Interviewer: The target is a DUF982 domain-containing protein from Mesorhizobium, possibly just one domain of it: MTDRKSFDSPVKLQVGGDKTLRTVKSVEGACEVLIDWPHARRGPFYQSAREVVEAAIAGTATPQQAREAFAALAAHAGVIVDE

The starting binder is a nanobody, numbered sequentially along its chain: QVQLQESGGGLVQAGGSLTLSCAVSGLTVSSYTMGWFRQAPGKEREFVAAIGRIFGTTYYTDSVKGRFTISRDNAKNTVFLQMNSLKPEDTAVYYCAAIEPDRYYNYNNPRDYDYWGQGTQVTVSS

Structure prediction before any mutation:
Amino acid sequence: MTDRKSFDSPVKLQVGGDKTLRTVKSVEGACEVLIDWPHARRGPFYQSAREVVEAAIAGTATPQQAREAFAALAAHAGVIVDE
Amino acid sequence: QVQLQESGGGLVQAGGSLTLSCAVSGLTVSSYTMGWFRQAPGKEREFVAAIGRIFGTTYYTDSVKGRFTISRDNAKNTVFLQMNSLKPEDTAVYYCAAIEPDRYYNYNNPRDYDYWGQGTQVTVSS
Repeated sequence: MTDRKSFDSPVKLQVGGDKTLRTVKSVEGACEVLIDWPHARRGPFYQSAREVVEAAIAGTATPQQAREAFAALAAHAGVIVDE
Repeated sequence: QVQLQESGGGLVQAGGSLTLSCAVSGLTVSSYTMGWFRQAPGKEREFVAAIGRIFGTTYYTDSVKGRFTISRDNAKNTVFLQMNSLKPEDTAVYYCAAIEPDRYYNYNNPRDYDYWGQGTQVTVSS
């Protein structure tokens, strides 16, 4: 396992009824969030984030590009926490 | 040491109900994606249900949708599979399993699960 898929800065999420903080530090961490993303909320921001995150897994996009697309999704969904 | 211990299996008539429990130690169930699989004699292990660790999204194989419900009780560190309207085709050994977090995985693929219970037998008579 290498750190080359790490984000320069984490994306912090607040999810669940107890508003648990979850810190996403890598492309693979973002992949897991997308796997669990509620089906009814998989709109265009989700599709864009999934595409860029998958490209970063494949090495055709950078981890920072994946971070920005993922953060945009999280912000749109109202689950992002400011740094 | 991680241990997953299934219980609640048994013999039941078609149309009946059972609740399977998976008592977990060595990990916190709310921090892991958890799943149920089943294996009938002479068949490969197949996906039944999963619950995701981040949003709690539930997933089911088509043949159990509307009849089975996966849930968890974080205070008891336990995962459940409520099985209603049971059919003879549901006869199998049922396994509880967990996926290591923070990586890419397919929740319906048994090869992506890192921890497994020993299984509990469910037999549905016609």

How does it sit?

Designer: Every structure and binding outcome here is predicted, and none is measured. The binder's CDR2 loop lies along a target helix, with Arg53 forming a salt bridge to the target's Glu32. Binder residues Ile54, Phe55 and Thr57 gather around target Asp36, while CDR3 meets Cys31 and Glu32 on the same helix.

Interviewer: The binder's Tyr59 hydrogen-bonds to the target's Ile35 backbone and rests against His39. What does p.Tyr59Trp do to affinity?

Designer: It raises predicted affinity, and this mutant becomes the working design. Tryptophan packs against target Ile35 and Asp36 and hydrogen-bonds to His39, while binder Tyr104 gains a backbone hydrogen bond with target Glu28. The broader ring probably covers the helix end better.

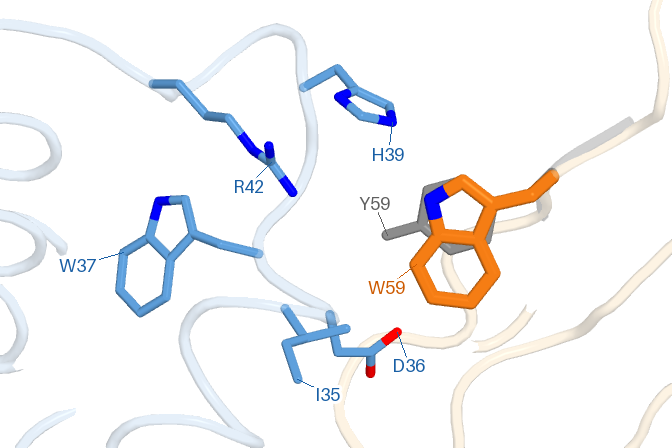
Mutation p.Tyr59Trp near target Ile35, Asp36 and His39, with the old side chain gray, the new one orange and target residues blue. The close-ups each come from a single predicted structure, whose polar contacts are dashed; the text follows the consensus of the predictions, so the two can differ.

Interviewer: Binder Asp102 makes a backbone hydrogen bond with target Glu32, close to its like charge. Is p.Asp102Tyr an improvement?

Designer: No, it's a predicted step backward. That bond survives and the like-charge pairing goes, but binder Tyr104 loses its bond to target Glu28. Aspartate may help hold CDR3 in shape.

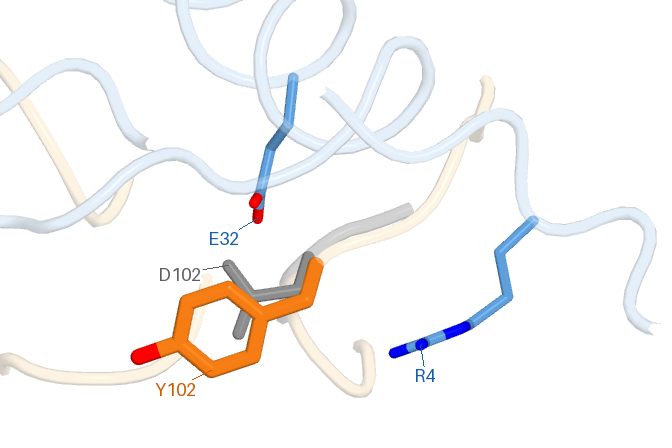
Mutation p.Asp102Tyr with target Arg4 and Glu32.

Interviewer: Binder Thr57 sits against target Asp36 and hydrogen-bonds to its backbone. How would you classify p.Thr57Trp?

Designer: As strongly affinity-reducing in the prediction. No reliable binding arrangement emerges, so there are no contacts to interpret. A large ring may not fit where the small threonine does.

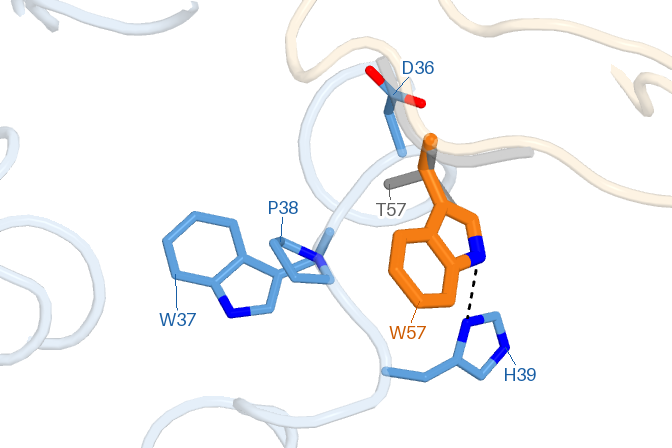
Mutation p.Thr57Trp with target Asp36, Trp37, Pro38 and His39.

Interviewer: Binder Phe55 touches target Val15, Val33, Asp36, Trp37 and Pro38, with a backbone hydrogen bond to Asp36. Which way would p.Phe55Tyr move binding?

Designer: Downward, the prediction says. Tyrosine keeps all but Val33. Binder Thr57 gains contacts with target Asp36 and His39, while binder Tyr104 comes off target Ile35. This largely nonpolar pocket may have little room for an added hydroxyl.

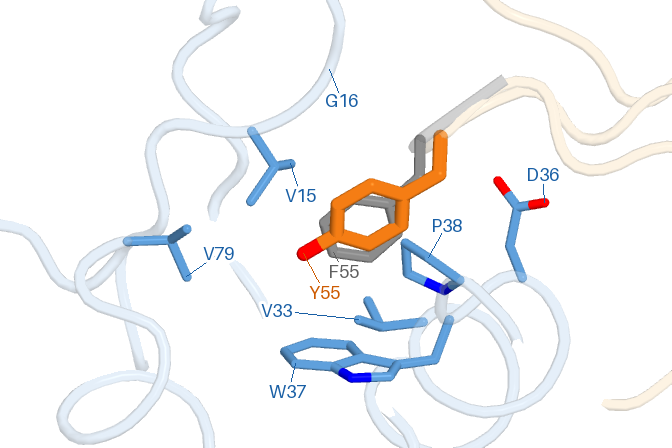
Mutation p.Phe55Tyr with target Val15, Val33, Trp37 and Pro38.

Interviewer: From the same phenylalanine, does the binder attach better after p.Phe55Trp?

Designer: No, it's expected to attach less well. Tryptophan reaches target Val79 but also gives up Val33. Both substitutes are bigger than phenylalanine, so size is a plausible problem.

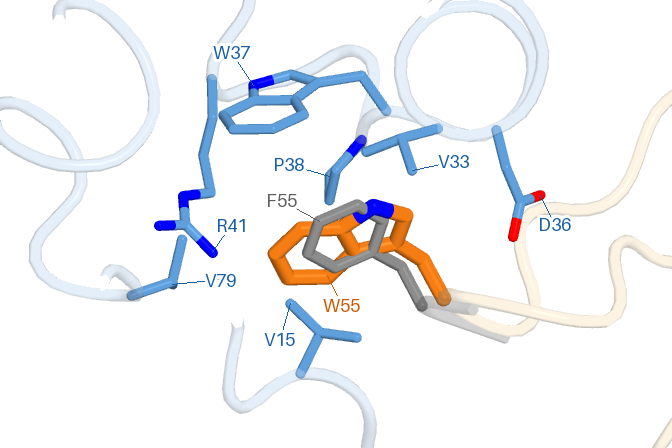
Mutation p.Phe55Trp with target Val15, Val33, Trp37, Pro38 and Val79.

Interviewer: Binder Tyr105 lies against target Glu32 and Ile35 and hydrogen-bonds to Glu32. Should p.Tyr105Phe bind worse?

Designer: No, it's predicted to bind better, so the mutation stays. The ring keeps both packing partners, and binder Arg53 and Thr57 each gain a hydrogen bond with target Asp36. Dropping the hydroxyl may let the whole interface settle more snugly.

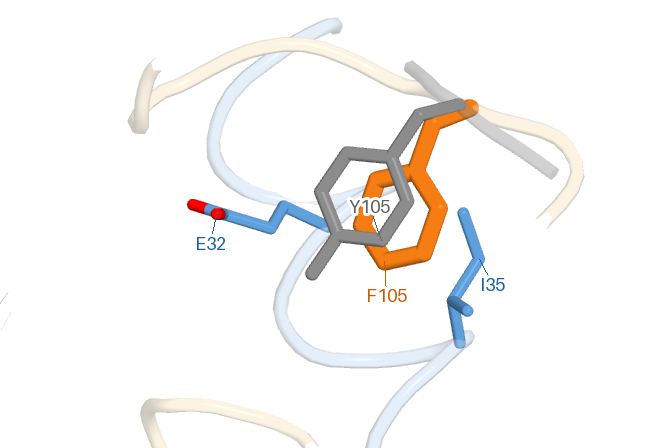
Mutation p.Tyr105Phe with target Glu32 and Ile35.

Interviewer: Binder Thr57 now has several hydrogen bonds with target Asp36. Tell me what p.Thr57His does to affinity.

Designer: It lowers the computed affinity. Histidine packs against and bonds to target His39, but of the hydrogen bonds to Asp36, only the one from its own backbone remains. Threonine's short reach and hydroxyl seem better matched to that aspartate.

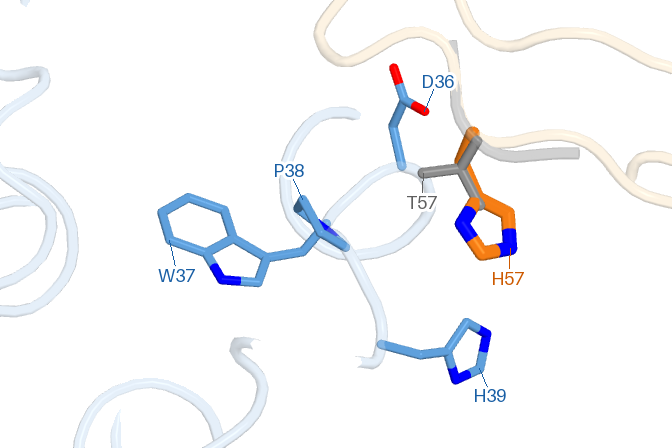
Mutation p.Thr57His with target Asp36, Pro38 and His39.

Interviewer: Binder Arg53 packs and forms a salt bridge with target Glu32. It also makes backbone hydrogen bonds with Asp36 and the like-charged Arg22. Does p.Arg53Lys improve on the working design?

Designer: No, it's a large predicted step backward, with no dependable model of the complex. Lysine keeps the charge, so arginine's reach and flat, multi-donor tip probably matter too.

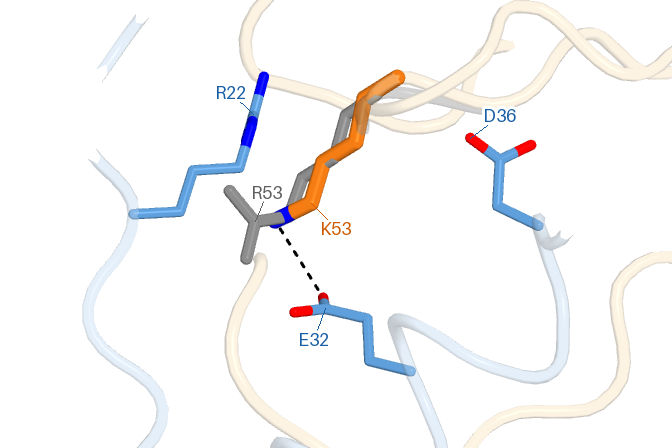
Mutation p.Arg53Lys with target Arg22, Glu32 and Asp36.

Interviewer: Binder Tyr104 leans on target Cys31 and Ile35. Is p.Tyr104Arg affinity-enhancing, affinity-reducing or neutral?

Designer: Affinity-enhancing, as modelled, and it joins the working design. Arginine packs against the target's Cys31 and Ile57, and its backbone hydrogen-bonds with Glu28, including a backbone-to-backbone bond. No salt bridge appears, so replacing the ring may simply help the loop approach the helix.

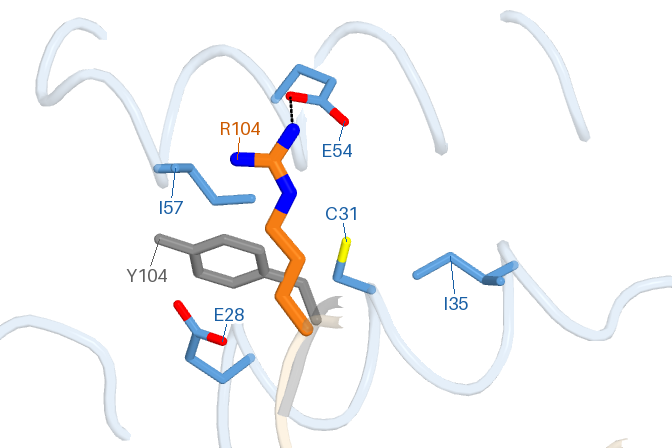
Mutation p.Tyr104Arg with target Glu28, Cys31, Ile35 and Ile57.

Interviewer: Binder Ile54 contacts target Glu32, Val33 and Asp36, with a backbone hydrogen bond to the last. If the working design acquires p.Ile54Glu, where does binding go?

Designer: Sharply downward in the prediction. Glutamate forms a salt bridge with target Arg22, but leaves Glu32, and binder Arg53 loses its bond to Asp36. Placing an acid between two target acids and against a valine likely costs more than the bridge repays.

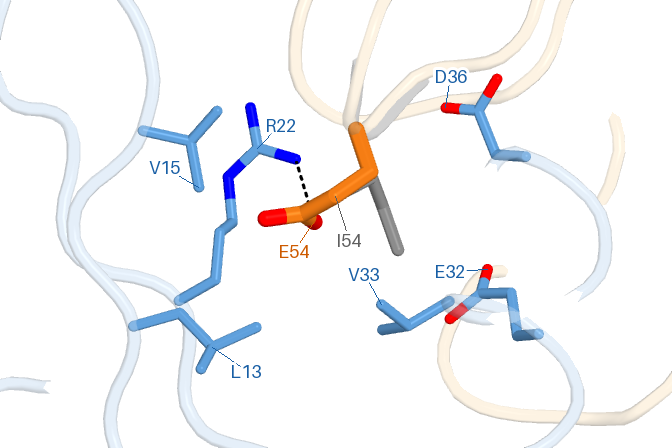
Mutation p.Ile54Glu with target Arg22, Glu32, Val33 and Asp36.

Interviewer: Binder Phe105 covers target Glu32 and Ile35. Does p.Phe105Gly make it attach better?

Designer: No, it's predicted to attach far less well. Glycine only grazes Ile35. Binder Tyr107 picks up contact there, but Arg104 loses a hydrogen bond to target Glu28. The ring probably both covers the helix and steadies CDR3.

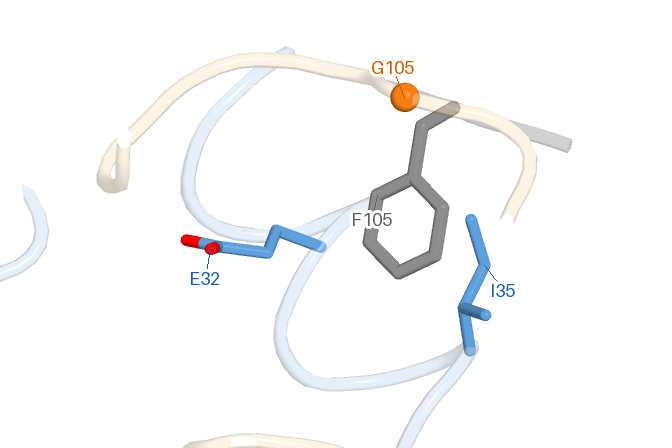
Mutation p.Phe105Gly with target Glu32 and Ile35.

Interviewer: In the current design, binder Phe55 touches target Val15, Asp36, Trp37 and Pro38. Should p.Phe55Trp bind worse in this background?

Designer: Yes, it's again expected to be worse. Tryptophan keeps those contacts and this time adds Val33, so losing Val33 can't be the general explanation. Binder Arg53 loses its bond to target Asp36, suggesting that extra bulk nudges CDR2 out of place.

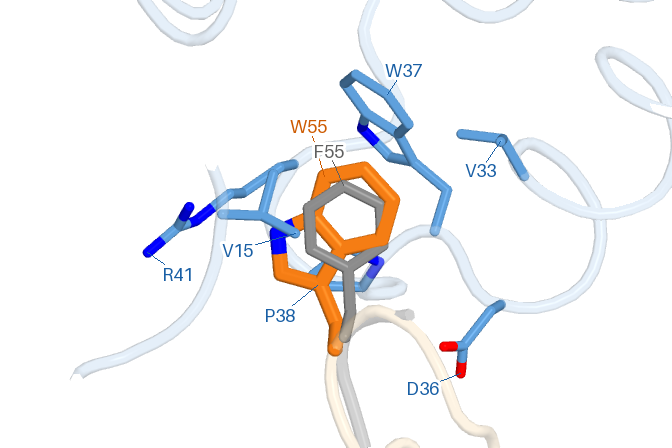
Mutation p.Phe55Trp with target Val15, Val33, Asp36, Trp37 and Pro38.

Interviewer: Binder Arg104 has its backbone bonds with target Glu28 and its packing against Cys31 and Ile57. What does p.Arg104Ser do to affinity?

Designer: It leaves predicted affinity about unchanged, so arginine stays. Serine retains Cys31 and one backbone hydrogen bond with Glu28. Positive charge and the reach to target Ile57 therefore look dispensable.

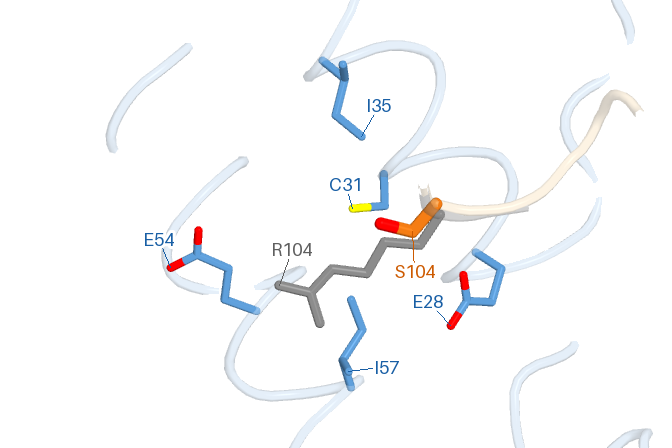
Mutation p.Arg104Ser with target Glu28, Cys31 and Ile57.

Interviewer: Binder Asp102 still has its backbone bond with the like-charged target Glu32. Is p.Asp102Lys an improvement?

Designer: No, it's a major predicted setback, and the binder finds no convincing placement. The contacts don't explain why. Since tyrosine also fares worse, aspartate may have a structural role that outweighs any repulsion.

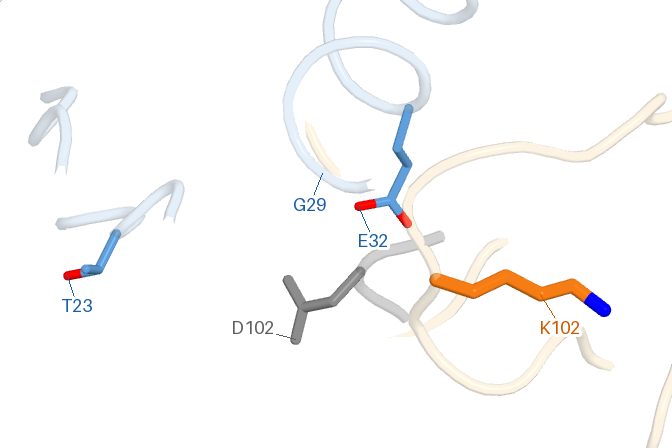
Mutation p.Asp102Lys laid onto the earlier design's pose, with target Thr23, Gly29 and Glu32.

Interviewer: Binder Gly56 only brushes target Asp36. Classify p.Gly56Trp.

Designer: Neutral by prediction, and glycine stays. Tryptophan rests against target Gly16, probably at the interface rim, where there is room but little to gain.

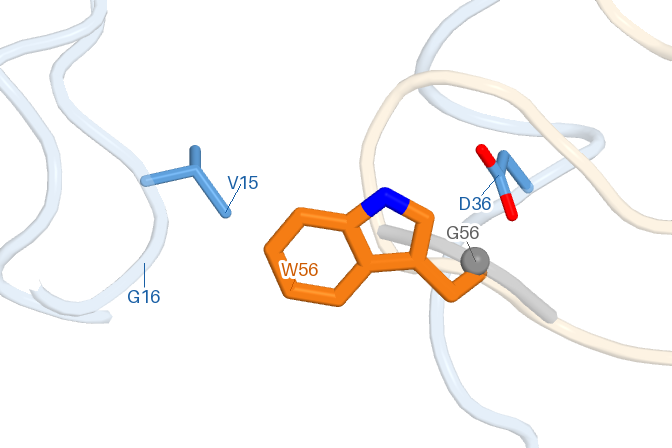
Mutation p.Gly56Trp with target Val15, Gly16 and Asp36.

Interviewer: Binder Ile54 still meets target Glu32, Val33 and Asp36. Which way would p.Ile54Val move binding?

Designer: Predicted binding stays about flat, so isoleucine remains. Valine trades target Glu32 for Arg22 and keeps Val33, Asp36 and the backbone bond. Glutamate keeps those too, which suggests that being nonpolar is what counts here.

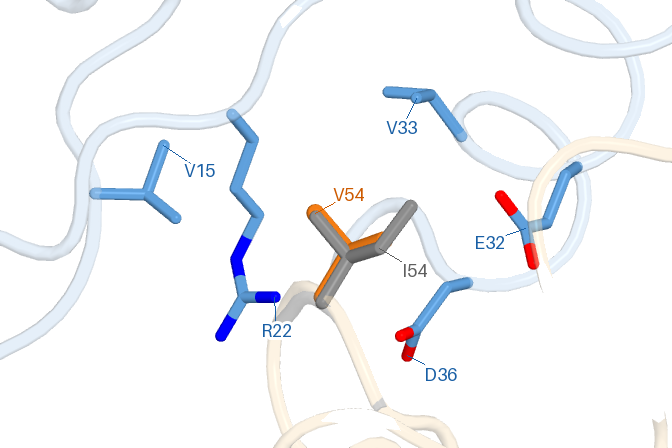
Mutation p.Ile54Val with target Arg22, Glu32, Val33 and Asp36.

Interviewer: Which design comes out best overall?

Designer: The one carrying p.Tyr59Trp/p.Tyr104Arg/p.Tyr105Phe, which has a confidently modelled interface and is predicted to bind far better than the start: QVQLQESGGGLVQAGGSLTLSCAVSGLTVSSYTMGWFRQAPGKEREFVAAIGRIFGTTWYTDSVKGRFTISRDNAKNTVFLQMNSLKPEDTAVYYCAAIEPDRRFNYNNPRDYDYWGQGTQVTVSS

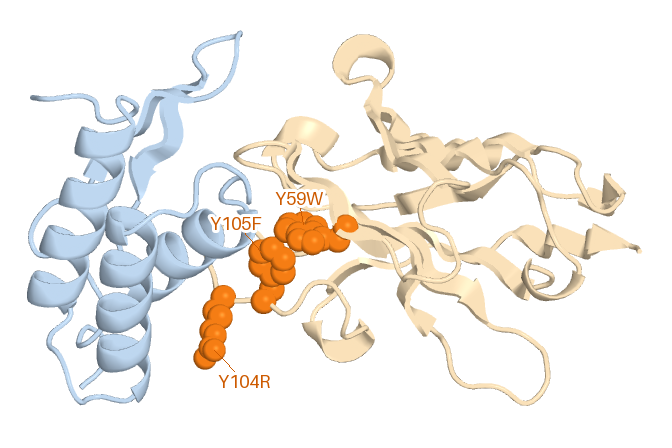
The final complex, with the target pale blue, the binder pale orange and side chains that differ from the start as orange spheres.

Interviewer: What does this target want from a binder?

Designer: The predictions favor a close fit along its helix from Glu28 to Asp36 and into the adjoining pocket. In CDR2, that means arginine at 53 for target Glu32, isoleucine or valine at 54 against Val33, phenylalanine at 55 in the pocket, and threonine at 57 for Asp36. Tryptophan at binder position 59 and phenylalanine at 105 cover target Ile35. Position 102 favors aspartate, while 104 accepts arginine or serine, apparently working through backbone contact with target Glu28. Position 56 tolerates bulk without benefit.

The predictions argue against larger side chains at binder positions 55 and 57, an acid at 54, lysine at 53 or 102, tyrosine at 102, and removing the ring at 105. They also caution against judging by charge alone, since neither a new salt bridge nor the removal of a like-charge pair guarantees a gain.